# Interface mutations in an antibody Fv modelled against a SAR202 methyltransferase domain protein

Target, a methylated-DNA-[protein]-cysteine S-methyltransferase DNA binding domain-containing protein from a SAR202 cluster bacterium: MINCANKLPNTFEKIYAVVSSIPLGLVMTYSQVALYSGVTNPRLVGNALFKLNENNRNIPWQRVVNSRGRISDRSQEQMKNQKNLLESEGVCFDENDRIDLDIYGV

Starting Fv: VH: QVQLQESGPGLVKPSQTLSLSCTVSGGPFNTDNTLHSWIRQYPGKGLEWIGYINSYGKTSYNPSLKSRITISQHTSENQFSLKLNSVTVADTAVYYCARDTNDGPDGIWTAIWGQGTMVTVSS VL: QSVLTQPPSASGSPGQSVTISCTGTSSNSLEGYEVSWYQHHPGKAPKLIISENSKRPSGVPDRFSGSKSGNTASLTVSGLQAEDEAEYYCSSLDSSGNEVFGGGTKLTVL

Folding the sequences together gives this model.
């Protein structure tokens, strides 16, 4: 069969596409990613990003934060890695480990 | 502390529309990551998710109920609502509203539920 | 309807530990999805006791602990007390982000 059906990405692939679009040095909230992905539940964004470790995808997962500018508290190792990656991209954290979304938000 | 309270009729006749409200108090109605939900529990049975609405107004519904459900937000009144059309005795349940967010101080996804309201569908 | 599988009942004596399991089904795997646990005393609002597999919301005693391995999540109640007698439900998301529940476990304190 020659006809290649147009397949929309599954929900996770839509999330990964949006996250991949976040510019270096900027961040999005979980709800912004959900909105642009056509996903109602912003909690699913967190689940999709957690799965990335096993997919060998170079997706800038570090650029997704909550709406108070805090990084995910899923594990100490991941939190430390996320903060280091964002700092290397020029994102600054205040004394309460928060990112100013007026400066760094998309 | 955010609190949720269901309101609506306790008795609905078959074929009518069930209309419920949930009032959110003790904090902002929406934050960016807020999800407002309706869940029900049949007498002596488990929980069934009905649907939710997010802070942008986008909804998602249980596929088994989708054709009969409307969930809406009324932000100026700190309320969100459920309409379930064409009810039958099988829709008799305790109806709960709930609010889920990770925009609290610790960043953990937390859900707060209302006390529930019993709705009986009977002639 | 129960998309996630829980034992219908569990029991323990005061001071002991009880573990309640929650297993994904063919319709909804738990691998890669976060699990929440609710405590429900009849006539009251369900109370979230575990979020994000293992995190306790503020005000939940540390004798409640949660874990997940592969397709199975577990709630452990240690130092069992009479007020822990309740129904316990696990919940998670399907691939569309829709909430799914286990069938519930009635915990009896002997």
């Amino acid at each position: 069969m020659i006809n290649c059906a147009n397949k929309l990405p599954n929900t996770f692939e839509k999330i990964y596409a949006v996250v991949s679009s976040i510019p270096l040095g900027l961040v999005m909230t979980y709800s912004q990613v959900a909105l642009y992905s056509g996903v109602t539940n912003p909690r699913l964004v967190g689940n999709a990003l957690f799965k990335l470790n096993e997919n060998n995808r170079n997706i800038p997962w570090q650029r997704v934060v909550n709406s108070r500018g805090r990084i995910s508290d899923r594990s100490q190792e991941q939190m430390k890695n996320q903060k280091n990656l964002l700092e290397s991209e020029g994102v600054c954290f205040d004394e309460n480990d928060r990112i100013d979304l007026d400066i760094y938000g998309v | 502390q955010v609190q949720l309270q269901e309101s609506g009729p306790g008795l609905v006749k078959p074929s009518q529309t069930l209309s419920l409200s949930c009032t959110v108090s003790g904090g902002p109605f929406n934050t960016d990551n807020t999800l407002h939900s309706w869940i029900r529990q049949y007498p002596g049975k488990g929980l069934e998710w009905i649907g939710y609405i997010n802070s942008y107004g986008k909804t998602s519904y249980n596929p088994s109920l989708k054709s009969r459900i409307t969930i809406s937000q009324h932000t100026s009144e700190n309320q969100f609502s459920l309409k379930l059309n064409s009810v039958t005795v099988a829709d008799t349940a305790v109806y709960y509203c709930a609010r889920d967010t990770n925009d609290g101080p610790d960043g953990i996804w937390t859900a707060i539920w209302g006390q529930g309201t019993m709705v009986t569908v009977s002639s | 309807q129960s998309v996630l599988t829980q034992p219908p009942s569990a029991s323990g004596s005061p001071g002991q530990s009880v573990t309640i399991s929650c297993t994904g089904t063919s319709s909804n795997s738990l691998e890669g999805y976060e699990v929440s646990w609710y405590q429900h005393h009849p006539g009251k609002a369900p109370k979230l006791i575990i979020s994000e597999n293992s995190k306790r919301p503020s005000g939940v005693p540390d004798r409640f602990s949660g874990s997940k391995s592969g397709n199975t999540a577990s709630l452990t109640v240690s130092g069992l007390q009479a007020e822990d007698e309740a129904e316990y439900y696990c919940s998670s998301l399907d691939s569309s982000g829709n909430e799914v529940f286990g069938g519930g476990t009635k915990l009896t304190v002997l």

In the starting model, the heavy chain met the target around Thr29–Leu35, Thr40–Arg43 and Ser67–Arg68. The light chain covered Phe12, Asn41, Arg43, Leu44, Asn47, Asp73 and Arg74. Antibody residues are labelled heavy or light and numbered sequentially along each chain; all others belong to the target.

All structures and binding effects described here were computed, and none was measured in a laboratory. Each variant was built on and compared with the current lead, initially the starting Fv.

## 1. Light p.Ser96Lys

Predicted affinity was unchanged. Light Ser96 in CDR-L3 had only grazed Thr11 and Leu44, and the longer lysine merely brushed Leu44. The mutation was not kept.

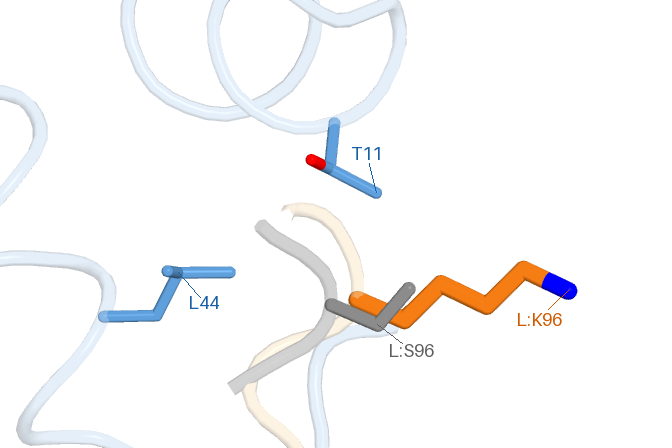
Light p.Ser96Lys near Thr11 and Leu44, with the old side chain gray, the new one orange and target residues blue. Here and below, any dashes link polar atoms that lie close in one sampled model; a bond that most other predictions lack is treated as absent in the text.

## 2. Heavy p.Lys58Thr / light p.Ser95Gln

This pair was expected neither to help nor to hurt. Heavy Thr58 in CDR-H2 rested on Thr40, as the lysine had. Light Gln95 in CDR-L3 replaced faint contacts with packing against Pro9 and a main-chain hydrogen bond to Thr11, while light Lys55 engaged Arg74. The current lead stood.

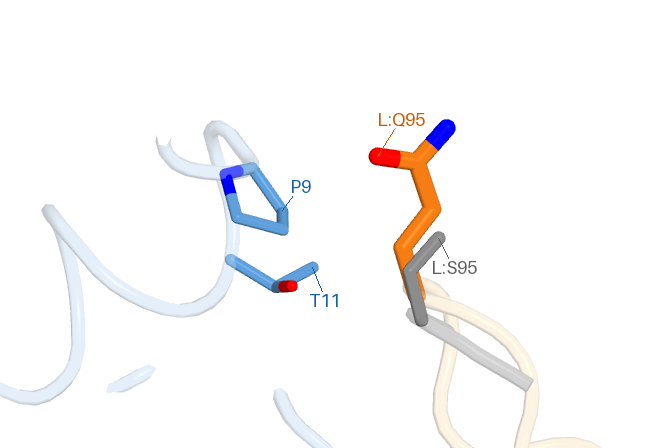
Light p.Ser95Gln with Pro9 and Thr11.

## 3. Heavy p.Tyr56Val / p.Thr59Leu

These CDR-H2 mutations left predicted binding level and were set aside. Heavy Val56 lost the tyrosine's packing against Ser31 and Leu35, and heavy Leu59 lost a main-chain hydrogen bond to Thr40. Those contacts appeared dispensable, although a new bond from light Lys55 to the Arg74 backbone may have compensated.

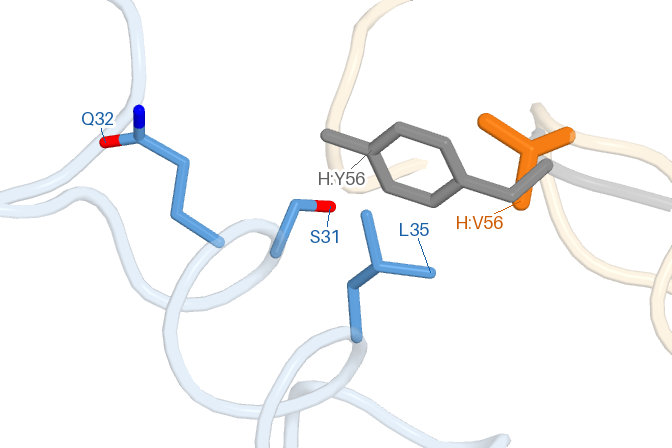
Heavy p.Tyr56Val beside Ser31, Gln32 and Leu35.

## 4. Heavy p.Asn33Trp

Tryptophan was predicted to diminish binding and was dropped. Heavy Asn33 in CDR-H1 had hydrogen-bonded to the side chain and backbone of Ser31, whereas the indole lay against Tyr30. Bonds from heavy Asp103 to Ser67 and light Lys55 to Asp73 also disappeared, suggesting that the bulky ring disturbed the wider fit.

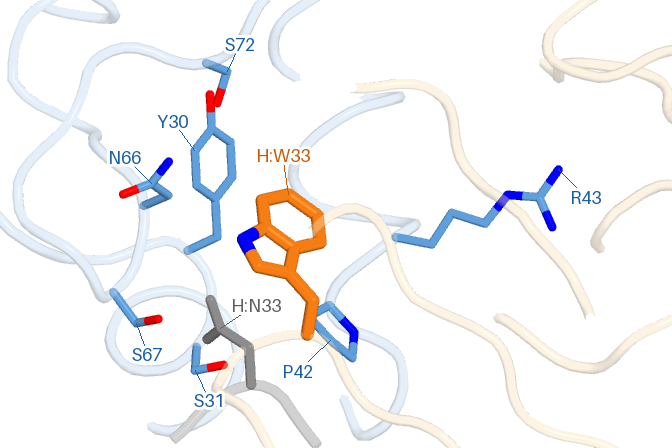
Heavy p.Asn33Trp among Tyr30, Ser31, Asn66 and Ser67.

## 5. Heavy p.Asn33Asp / p.Trp109Phe

Predicted affinity was higher, and this variant became the current lead. Heavy Asp33, similar in size to asparagine, still bonded to Ser31 and added the side chain and backbone of Ser67; a carboxylate readily accepts bonds from hydroxyls and backbone amides. Heavy Phe109 in CDR-H3 kept the tryptophan's contact with Arg43 but not Pro42. Neither mutation was tested alone, so the gain belonged to the pair.

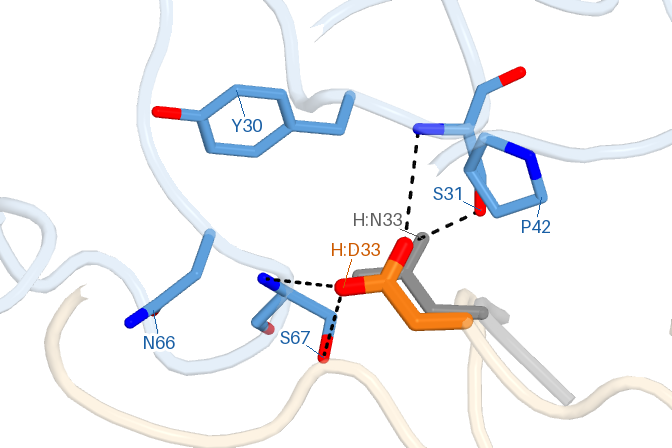
Heavy p.Asn33Asp with Tyr30, Ser31 and Ser67.

## 6. Heavy p.Phe109Asn / light p.Gly97Val

The combination was expected to reduce affinity sharply and was discarded. Heavy Asn109 still met Arg43, but without an aromatic face. Light Val97 in CDR-L3 pressed against Thr11 and Leu44 and lost the glycine's main-chain bond to Asn41. Heavy Tyr52 gained a bond to Asn41, but heavy Asp32 released Thr29 and Ser67, and light Ser95 left Pro9. Ring loss, crowding at the former glycine, or both could have been responsible.

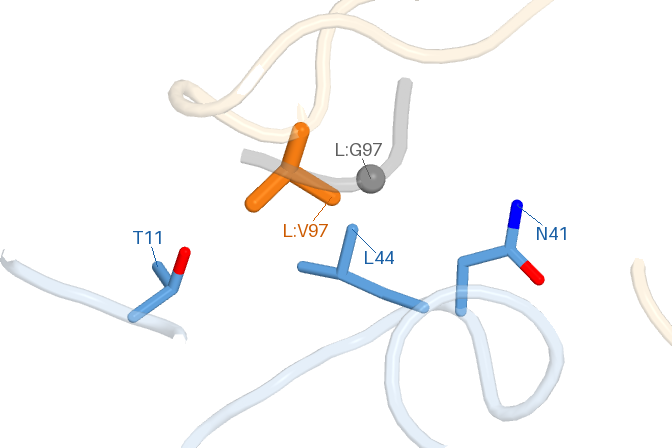
Light p.Gly97Val with Thr11, Asn41 and Leu44.

## 7. Heavy p.Asp33Ser / light p.Ser96Asn

No clear change in binding was predicted, and the current lead remained. Heavy Ser33 gave up the aspartate's hydrogen bonds to Ser31 and Ser67, while light Asn96 stayed as peripheral as the serine. The aspartate's bonds therefore seemed less essential than their geometry implied.

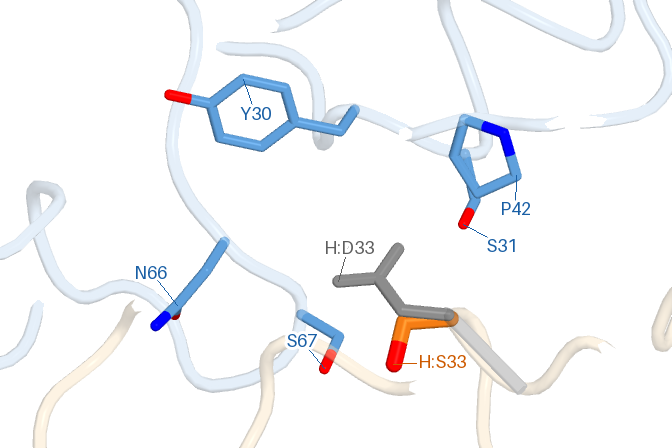
Heavy p.Asp33Ser near Ser31, Pro42 and Ser67.

## 8. Heavy p.Asp103Tyr

Modelled affinity held steady. Heavy Asp103 in CDR-H3 had only skimmed Asn66 and Ser67 in the current lead, whereas tyrosine lay against Tyr30, Asn66 and Ser72. The extra packing brought no evident benefit and was not retained.

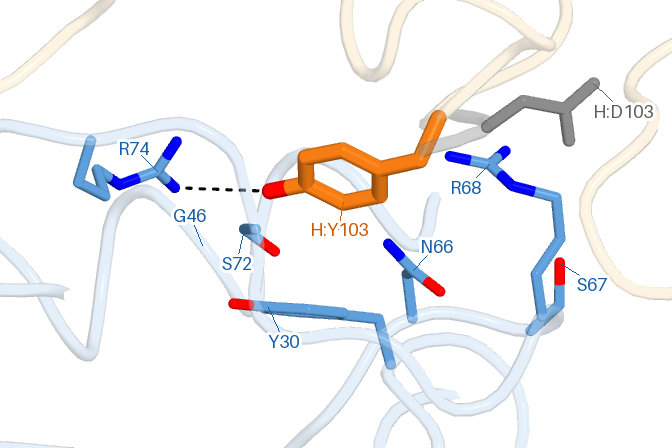
Heavy p.Asp103Tyr with Tyr30, Asn66 and Ser72.

## 9. Heavy p.Asp32Trp / p.Pro105Thr

Together these were predicted to be neutral and were not adopted. Heavy Trp32 in CDR-H1 traded a hydrogen bond to Thr29 for packing, preserving the main-chain bond to Ser31. Heavy Thr105 in CDR-H3 bonded through its backbone to Arg70, which the proline had scarcely reached. Heavy Asn102 and Phe109 also gained contacts, without net effect.

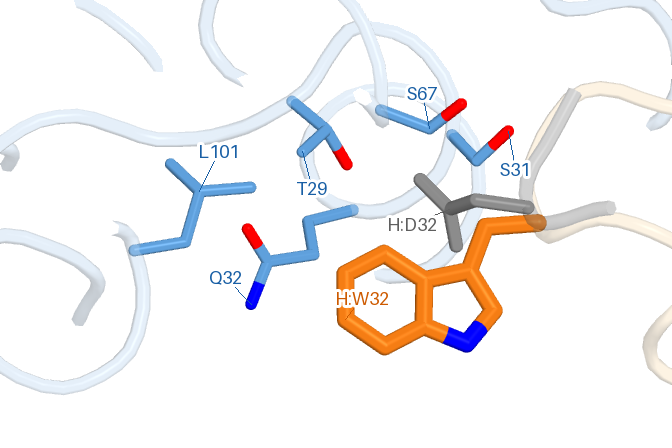
Heavy p.Asp32Trp with Thr29, Ser31 and Ser67.

## 10. Heavy p.Ser60Gln / light p.Lys55Arg

Predicted affinity again matched that of the current lead, which was retained. Heavy Gln60 in CDR-H2 added a hydrogen bond to Thr40. Light Arg55 in CDR-L2 kept the bond to the Asp73 backbone and lay against Arg74, bringing like charges together. Gains along CDR-H3 may have been offset by lost bonds from heavy Asp32 to Thr29 and light Gly97 to Asn41.

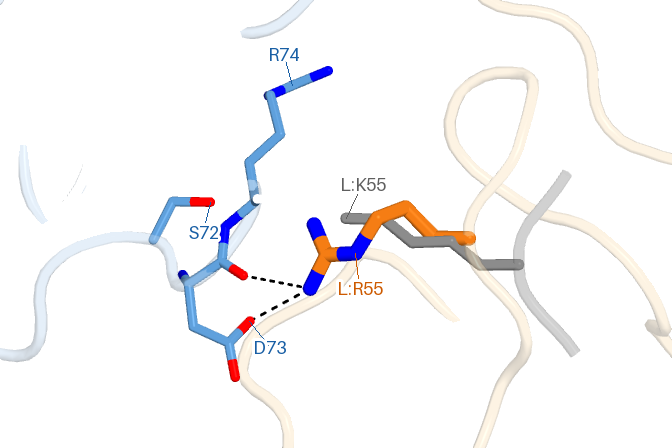
Light p.Lys55Arg beside Ser72, Asp73 and Arg74.

## 11. Light p.Glu34Phe

This single mutation was expected to enhance affinity and was carried forward. Light Glu34 in CDR-L1 had formed a salt bridge with Arg74 in the starting model, but in the current lead contacted only Asn47. Phenylalanine spread across Gly46, Asn47, Phe50 and Arg74, and its backbone bonded to Asn47. A flat ring plausibly suited the helix surface left open by Gly46, with aromatic and arginine neighbours to lean on. Heavy Asn102, Asp103 and Gly107 also engaged Asn66, Arg68 and Ser72, respectively.

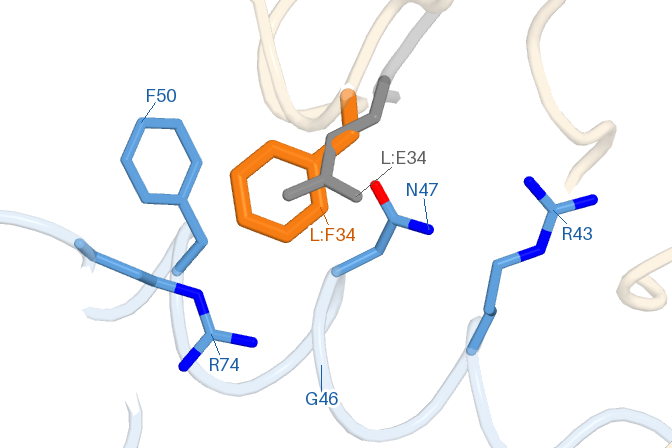
Light p.Glu34Phe with Gly46, Asn47, Phe50 and Arg74.

## 12. Light p.Ser96Ile

Isoleucine made no appreciable difference to predicted binding and was left out. Like the serine, it had only glancing contact with Thr11 and Leu44, consistent with a tolerant position at the rim.

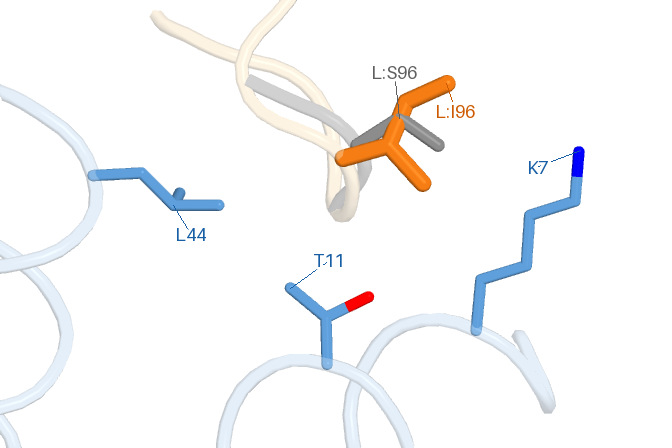
Light p.Ser96Ile near Lys7, Thr11 and Leu44.

## 13. Heavy p.Leu35Ser / light p.Glu52Asp

These mutations were expected to hurt binding, so the current lead stayed. Heavy Ser35 in CDR-H1 lost the leucine's close fit against Asn41, while light Asp52 in CDR-L2 preserved the salt bridge with Arg74. Heavy Phe109 withdrew from Tyr30 and Pro42, heavy Lys58 left Thr40, and light Glu31 approached the like-charged Glu54 of the target. Looser packing was a plausible cause, although neither mutation was isolated.

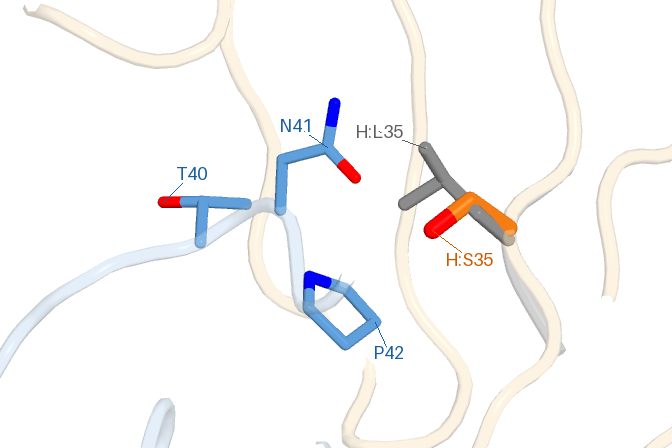
Heavy p.Leu35Ser with Thr40, Asn41 and Pro42.

## 14. Heavy p.Gly107Ala / p.Phe109Tyr

Computed affinity was about the same, and neither CDR-H3 mutation was kept. Heavy Ala107 exchanged a main-chain bond to Ser72 for packing against Asn66 and Ser72. Heavy Tyr109 lost Tyr30 but still covered Pro42 and Arg43, suggesting that another aromatic ring could serve here.

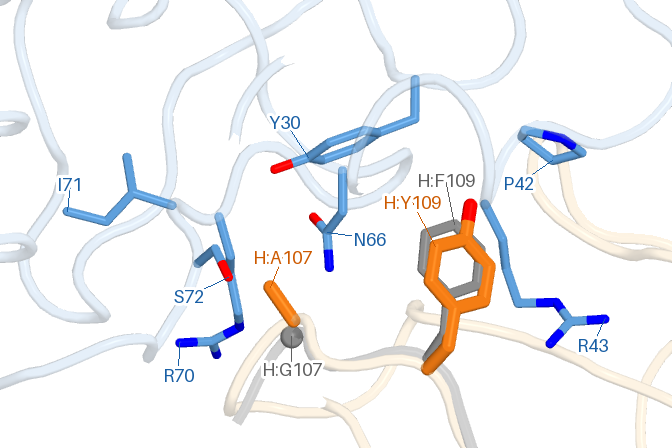
Heavy p.Gly107Ala / p.Phe109Tyr with Pro42, Arg43, Asn66 and Ser72.

## 15. Heavy p.Asp33Ala / p.Tyr52Lys

Predicted affinity was lower, and the variant was abandoned. Heavy Ala33 lost the hydrogen bonds to Ser31 and Ser67, and heavy Lys52 in CDR-H2 lost the tyrosine's packing against Thr40 and Asn41. Light Phe34 and Glu52 also disengaged from Arg74, and light Lys55 from Asp73. Because serine had been tolerated at heavy 33, tyrosine loss was a reasonable but unproven suspect.

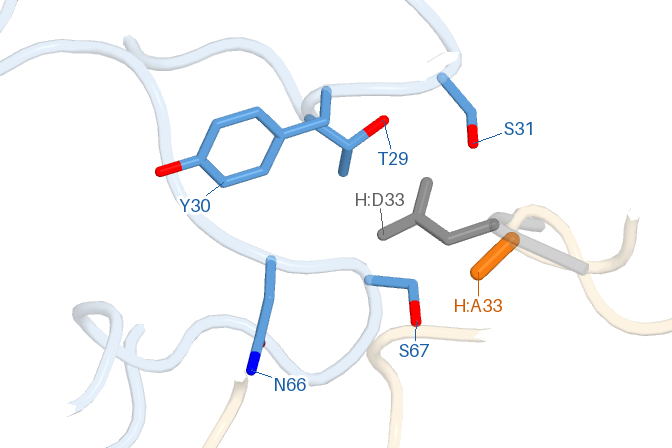
Heavy p.Asp33Ala near Thr29, Ser31 and Ser67.

## 16. Heavy p.Tyr56Arg / light p.Phe34Trp

This pair was predicted to boost binding and became the current lead. Heavy Arg56 kept the contact with Leu35 and hydrogen-bonded to the side chain and backbone of Ser31, where tyrosine had only packed. Light Trp34 retained the phenylalanine's contacts and extended to Arg43. Heavy Asp32, Ile108 and Phe109 gained interactions, while heavy Ser60 and light Tyr33 and Lys55 lost some. Either the added hydrogen bonding or the broader ring could have contributed.

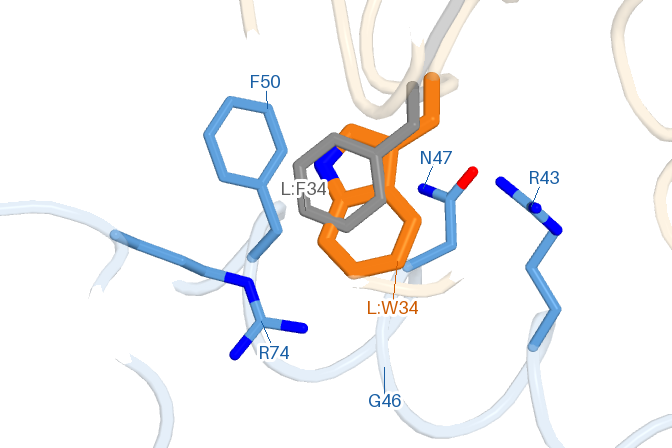
Light p.Phe34Trp with Arg43, Gly46, Asn47, Phe50 and Arg74.

## Final design and target preferences

Variant 16 was the best overall, with a confidently modelled interface and predicted affinity far above the start. It carried heavy p.Asn33Asp / p.Tyr56Arg / p.Trp109Phe and light p.Glu34Trp.

Final Fv: VH: QVQLQESGPGLVKPSQTLSLSCTVSGGPFNTDDTLHSWIRQYPGKGLEWIGYINSRGKTSYNPSLKSRITISQHTSENQFSLKLNSVTVADTAVYYCARDTNDGPDGIFTAIWGQGTMVTVSS VL: QSVLTQPPSASGSPGQSVTISCTGTSSNSLEGYWVSWYQHHPGKAPKLIISENSKRPSGVPDRFSGSKSGNTASLTVSGLQAEDEAEYYCSSLDSSGNEVFGGGTKLTVL

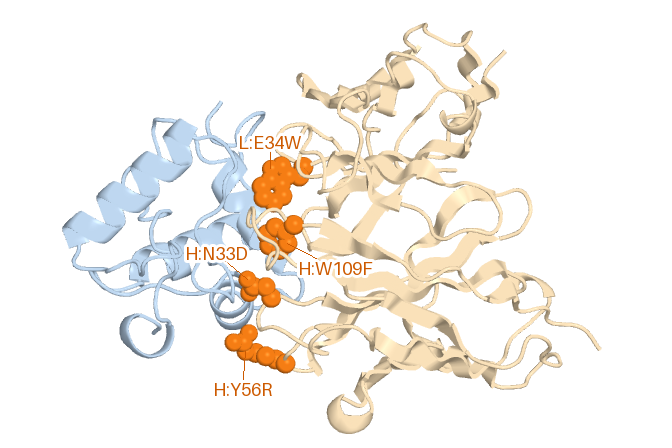
The final complex, with the target pale blue, the binder pale orange and side chains differing from the start as orange spheres.

The predictions most directly favored an aromatic residue at light 34, covering Gly46, Asn47, Phe50 and Arg74. They also supported an aromatic ring at heavy 109 against Pro42 and Arg43. Around Ser31 and Ser67, the best model used polar partners: aspartates at heavy 32 and 33 and arginine at heavy 56, although none was shown to be indispensable. Heavy Asp100, heavy Asp103 and light Glu52 paired with Arg43, Arg68 and Arg74, respectively, and the CDR-H3 backbone bonded along the Asn66–Asp73 loop.

The models argued against tryptophan at heavy 33. Less certainly, since the evidence came from paired mutations, they favored retaining heavy Leu35 and Tyr52 over the Thr40–Asn41 stretch, glycine at light 97 and the ring at heavy 109. Substitutions at light 96, and added packing at heavy 103, offered no predicted advantage.